The target is a BON domain-containing protein from Ferrovum sp.

Target sequence: MHILKKTARMSLWFVMAVLIASCATRPPRTATELESDQQLEDAVTKQLARDPNLYARHIDVNAYRGVVTLSGFVFETTEPFEAAQVAARVPGVVSVSNQIQLEIMGRGGKR

Starting nanobody, numbered sequentially along the chain: DVQLQASGGGSVQAGGSLRLSCVASQNINIFKSMGWYRQVPGSQRERVALIVEGQALYAGSVEGRFTISRDNAKNSIYLQMNNLKPEDSAVYYCRAKRGLQYWGQGTQVTVSS

Predicted structure:
Amino acid sequence: MHILKKTARMSLWFVMAVLIASCATRPPRTATELESDQQLEDAVTKQLARDPNLYARHIDVNAYRGVVTLSGFVFETTEPFEAAQVAARVPGVVSVSNQIQLEIMGRGGKR
Amino acid sequence: DVQLQASGGGSVQAGGSLRLSCVASQNINIFKSMGWYRQVPGSQRERVALIVEGQALYAGSVEGRFTISRDNAKNSIYLQMNNLKPEDSAVYYCRAKRGLQYWGQGTQVTVSS
């Protein structure tokens, strides 16, 4: 029997009790978490706007406990992937949920 | 579309107070966050105060001196700025975010020594 299995059993019981008590109602984000998430939104938004390969004006950036969701729309087929790459490189981003849509019929203007 | 009108800037001596106002063209309850950013020439715009999920967040440099508030009936947010310092001099911008961001015109705040 691994030391890991023994530790996992004891930790699992202790963790289960704690998780049940703390997860009975999912609390709102703390001020520290909100501040962190706002800093991520600002940083990602800035980096997207600086990328010359993106028309970032219509990209929506939302951060929730370090998970960045990108939504809205872009005009070129390469832009959703580029935007996700830019966001993923920002320090503190846990993961990127890429929900950007491609808008072909809106392709006519620059900036 | 969303329009934001910021006002209340001006010149004041160090230690003085100003109150900024931002009125939105739409019901402010639709926004995930609303708040104030400021910018000094040659620098990036920085967050000063924000209301998000019913909580007020402040930059460390203004905490205890500035108070953000909202009035849903007037579709407005306010920034009460007390004990102003010369380093608070900047153009102040109102921002609202539903998904995309919306910015008001800046209002200049100038604090003299």

All structures and changes in binding described here are computed by a model, not measured.

The first mutant combines L57Y and G99N. In the binder's CDR2, L57 rests against A31 and L34 of a target helix, while G99 in CDR3 grazes target D60. Binding probably deteriorates sharply, and no reliable complex is predicted. Tyrosine may be too bulky for the helix surface, but either mutation could be responsible.

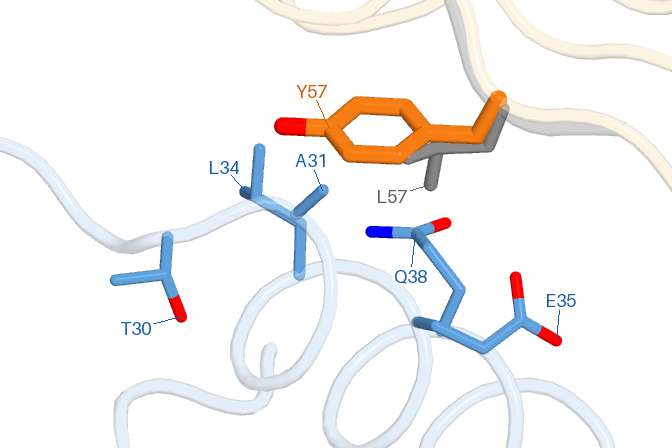
L57Y near target A31 and L34, overlaid on the earlier pose, with the old side chain gray, the new one orange and target residues blue. Here and below, any dashes link polar atoms that lie close in one sampled model; the discussion ignores those that don't recur across predictions.

E53S and Q55A alter two CDR2 residues that lie against target L34. E53 also forms a salt bridge with target R29, and Q55 hydrogen-bonds to that arginine's backbone. The predicted interaction is far weaker than the working design's. No dependable pose emerges, plausibly because the shorter side chains give up both polar links to the R29 loop.

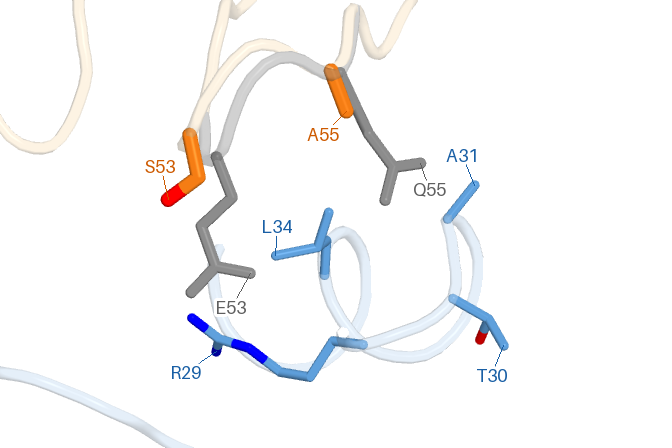
E53S and Q55A near target R29 and L34, overlaid on the earlier pose.

L57I and G99L revisit the leucine on target A31 and L34 and the glycine beside target D60. The prediction is a loss of affinity. I57 trades A31 for target Q38, and L99 still only grazes D60. Binder V52 reaches Q38 and K97 pairs with target E41, but E53 leaves L34. These mixed changes do not clearly explain the loss.

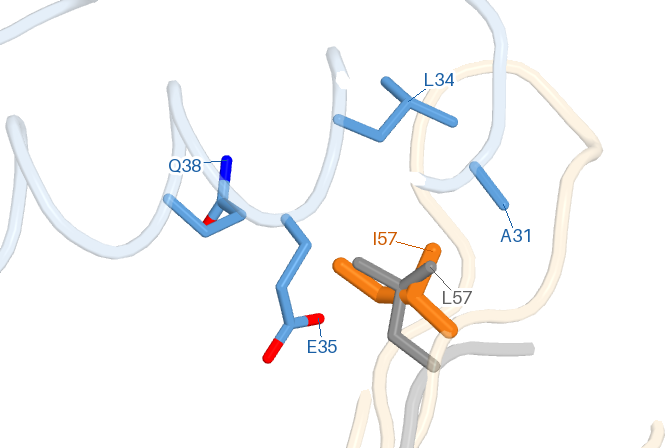
L57I beside target A31, L34 and Q38.

Q55E and G99A replace the glutamine bonded to the backbone of target R29 and the glycine near target D60. Bearing these mutations, the binder is expected to bind much less strongly, and its placement becomes uncertain. Glutamate resembles glutamine in shape but cannot donate a hydrogen bond, which may matter here.

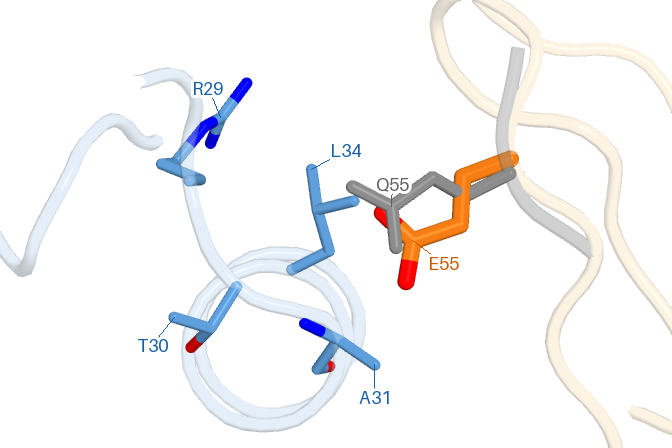
Q55E near target R29 and L34, overlaid on the earlier pose.

G99I and L100I change neighbors in CDR3, where G99 skims target D60 and L100 lies against target H58 and D60. The computed outcome, relative to the working design, is a loss. I99 makes a backbone hydrogen bond to target N62, and binder K97 pairs with target E41, but I100 hardly reaches D60. Binder Y37 also loses its packing on target D42, and Q55 its bond to target R29. Adjacent beta-branched residues may shift the loop and unsettle distant contacts.

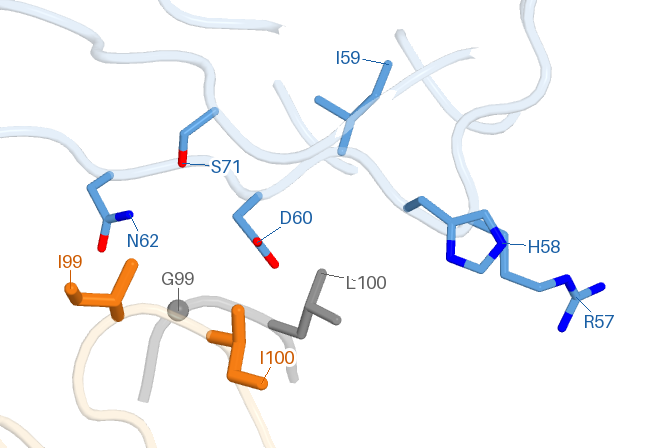
G99I and L100I near target H58, D60 and N62.

L50I changes a CDR2 residue touching target Q38, and R95S replaces a CDR3 arginine paired with target D42. Predicted binding is down. I50 keeps its contact, but S95 has no lasting partner, and binder Y37 also lets go of D42. New links from binder K32 to target E41 and N62, and from K97 to E41, apparently cannot compensate.

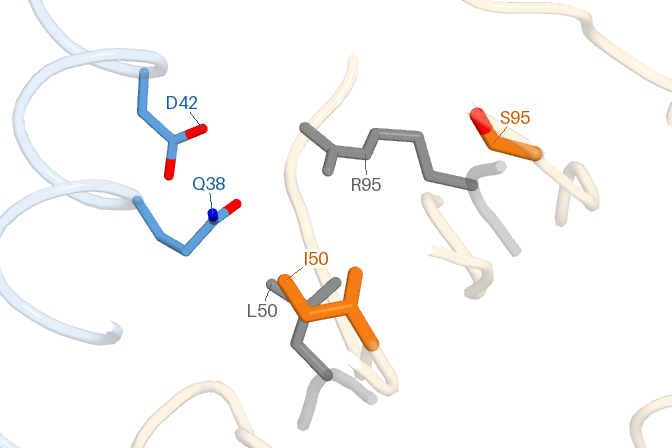
L50I and R95S near target Q38 and D42.

K32R lengthens a CDR1 residue that brushes target N62, while R95I replaces the arginine bridging to target D42. Binding probably deteriorates. R32 forms a salt bridge with target E41 and hydrogen bonds to N62 and the V61 backbone. However, I95 makes no stable contact, binder K97 loses its own bond to V61, and E53 leaves target L34. Both mutants lacking R95 fare worse, suggesting that its charge helps, although neither isolates it.

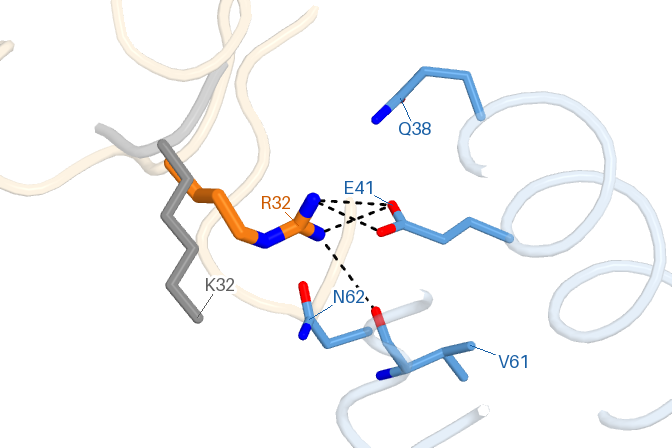
K32R beside target E41, V61 and N62.

L50F and E53A alter the leucine against target Q38 and the glutamate paired with target R29. The modelled interaction loses a great deal of strength and has no well-defined pose. Removing the salt bridge is a likely cause, though phenylalanine could also crowd the helix.

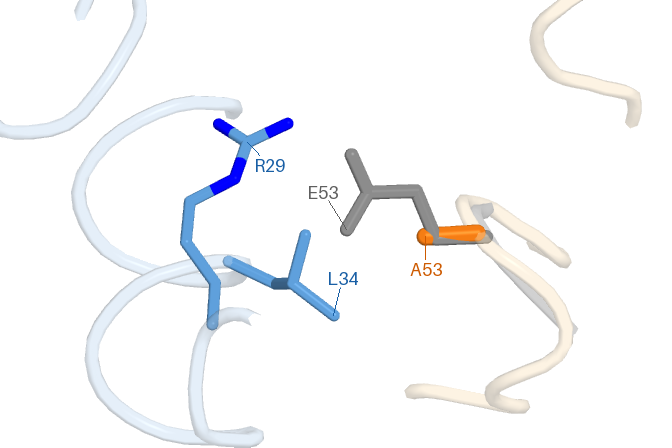
E53A near target R29 and L34, overlaid on the earlier pose.

Q55D and G99Y again change the residues beside target R29 and D60, respectively. The prediction is a large loss of affinity, with no trustworthy complex. Like alanine and glutamate, aspartate lacks glutamine's hydrogen-bond donor, which could explain all these position 55 results, but each comes with a second mutation.

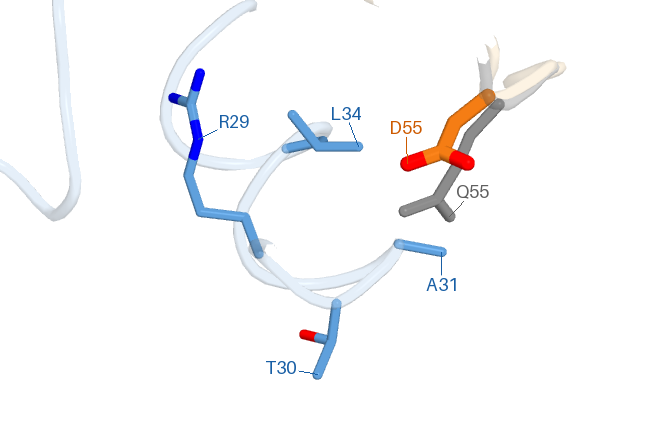
Q55D near target R29 and L34, overlaid on the earlier pose.

L57I is now paired with L100H, replacing the leucines that touch target A31 and L34 and target H58 and D60. This mutant is predicted to bind more strongly and becomes the working design. H100 hydrogen-bonds to D60, and I57 lies along target L34, E35 and Q38. Binder V52 gains Q38 and K97 gains target E41, while R47 loses E35 and E53 loses L34.

Histidine offers the aspartate a polar partner that leucine cannot, a plausible source of the gain, though L100H is not tested alone. The K97 bridge to E41 is evidently insufficient by itself, since it also appears in poorer mutants.

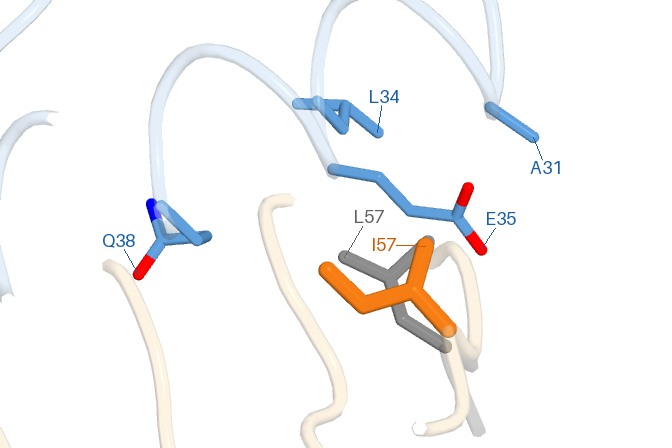
L57I against target L34, E35 and Q38.

I57L and G99D restore leucine in place of the isoleucine on target L34, E35 and Q38, and replace the glycine skimming target D60. The computed outcome is a gain, so the working design now carries D99 and H100, with leucine back at 57. L57 touches only L34, and binder V52 leaves Q38, but R47 recovers its salt bridge to E35 and E53 its contact with L34. Leucine may seat CDR2 better. D99 merely brushes target D60 and N62, so its contacts reveal no clear benefit.

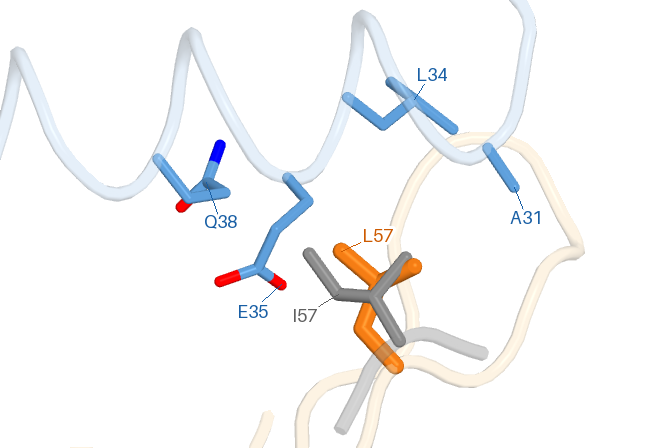
I57L beside target L34, E35 and Q38.

K97H and Q101P both fall in CDR3. In the working design, K97 forms a salt bridge with target E41 and hydrogen bonds to N62 and the V61 backbone, while Q101 grazes target T45. Predicted binding is down steeply, and no convincing pose is found. Histidine is shorter and usually neutral, so it probably cannot maintain the lysine's links; proline may also distort the loop.

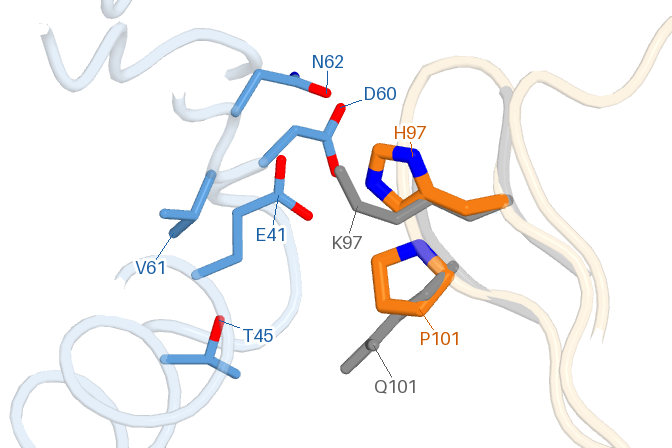
K97H and Q101P near target E41, T45, V61 and N62, overlaid on the earlier pose.

K97G and Y102D replace the same lysine and a CDR3 tyrosine with no persistent target contact. Binding probably deteriorates greatly, and the model cannot place the binder reliably. Glycine has no side chain to reach target E41, V61 or N62, although losing the tyrosine could also affect the loop's shape.

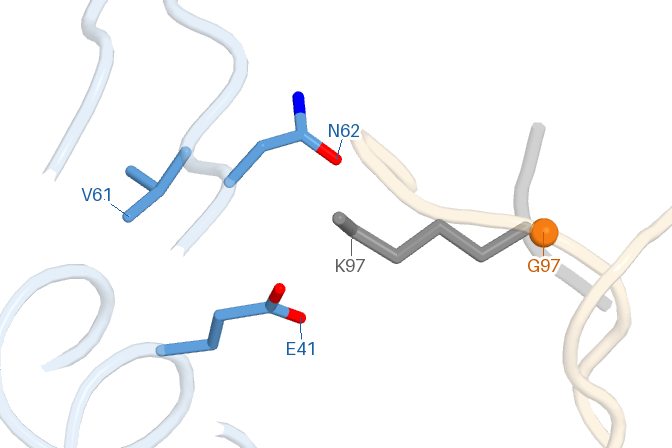
K97G near target E41, V61 and N62, overlaid on the earlier pose.

K97M and D99Y change the lysine paired with target E41 and the aspartate brushing target D60 and N62. The predicted interaction is much weaker than the working design's, with no settled pose. Methionine approaches lysine's length but lacks its charged amino group, suggesting that reach alone is not enough. The tyrosine may contribute too.

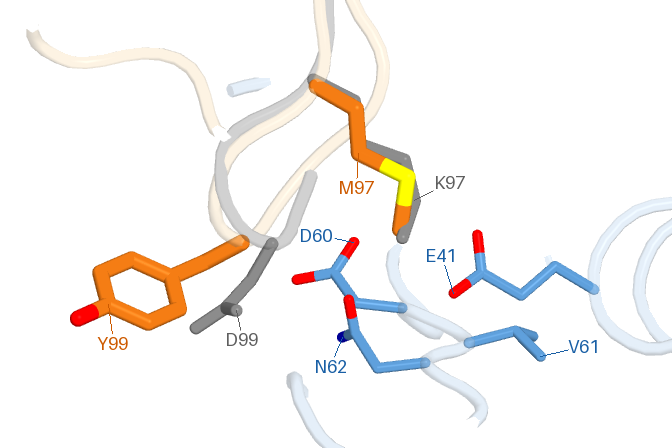
K97M and D99Y near target E41, D60 and N62, overlaid on the earlier pose.

E53W and K97L replace the binder's partners for target R29 and E41, respectively. The prediction is a severe loss of affinity, without a credible complex. Hydrophobic side chains can form neither salt bridge, so the binder probably loses its hold on two separate parts of the site.

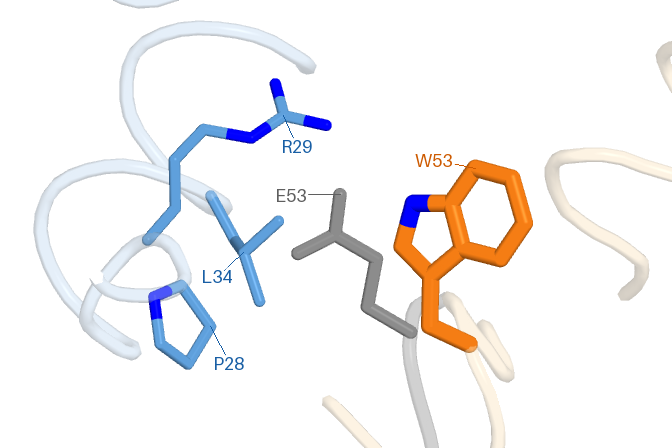
E53W near target P28, R29 and L34, overlaid on the earlier pose.

E53N and Y102W change the glutamate that meets target R29 and L34, and the tyrosine with no regular target partner. This mutant is expected to bind far less strongly, and its pose is uncertain. Asparagine is polar but neutral. Serine, alanine and tryptophan at 53 also accompany large losses, pointing to a need for negative charge, though none is tested alone.

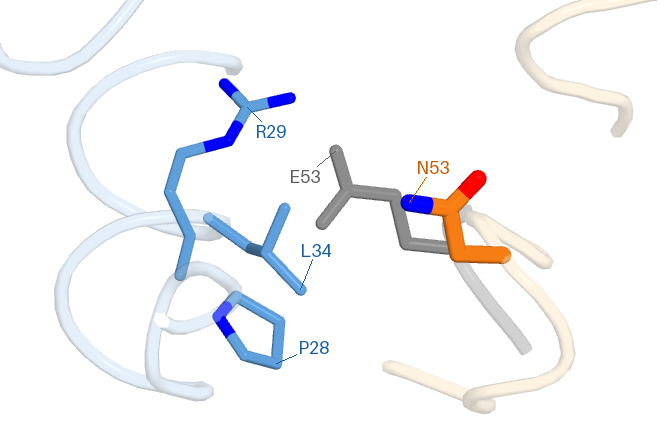
E53N near target R29 and L34, overlaid on the earlier pose.

The best design overall carries G99D and L100H. It is predicted to bind far better than the starting nanobody, with a confidently modelled interface.

Final sequence: DVQLQASGGGSVQAGGSLRLSCVASQNINIFKSMGWYRQVPGSQRERVALIVEGQALYAGSVEGRFTISRDNAKNSIYLQMNNLKPEDSAVYYCRAKRDHQYWGQGTQVTVSS

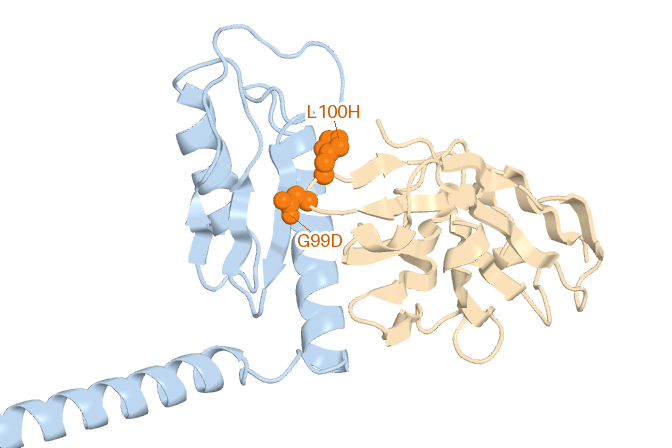
The final complex, with the target pale blue, the binder pale orange and the changed side chains as orange spheres.

Against this target, the predictions favor complementary charges around a small hydrophobic patch. Binder position 53 appears to need an acid for target R29, and position 97 a long, positive side chain that reaches target E41, V61 and N62. At 100, the favored residue is histidine, which hydrogen-bonds to target D60; aspartate accompanies it at 99 for reasons the contacts leave unclear. Binder V52, Q55 and L57 cover target L34, with L50 on Q38. The framework contributes through R47 to target E35 and D42, Y37 to D42, and Q44 to K46, although these binder positions are never varied.

The predictions argue against neutral residues at 53 or 97, alanine or acids at 55, and aromatic rings at 50, 57 or 99. They also favor keeping R95, even though its salt bridge is not among the final design's main contacts. Because every mutant carries a pair of mutations, these preferences for individual positions remain inferences.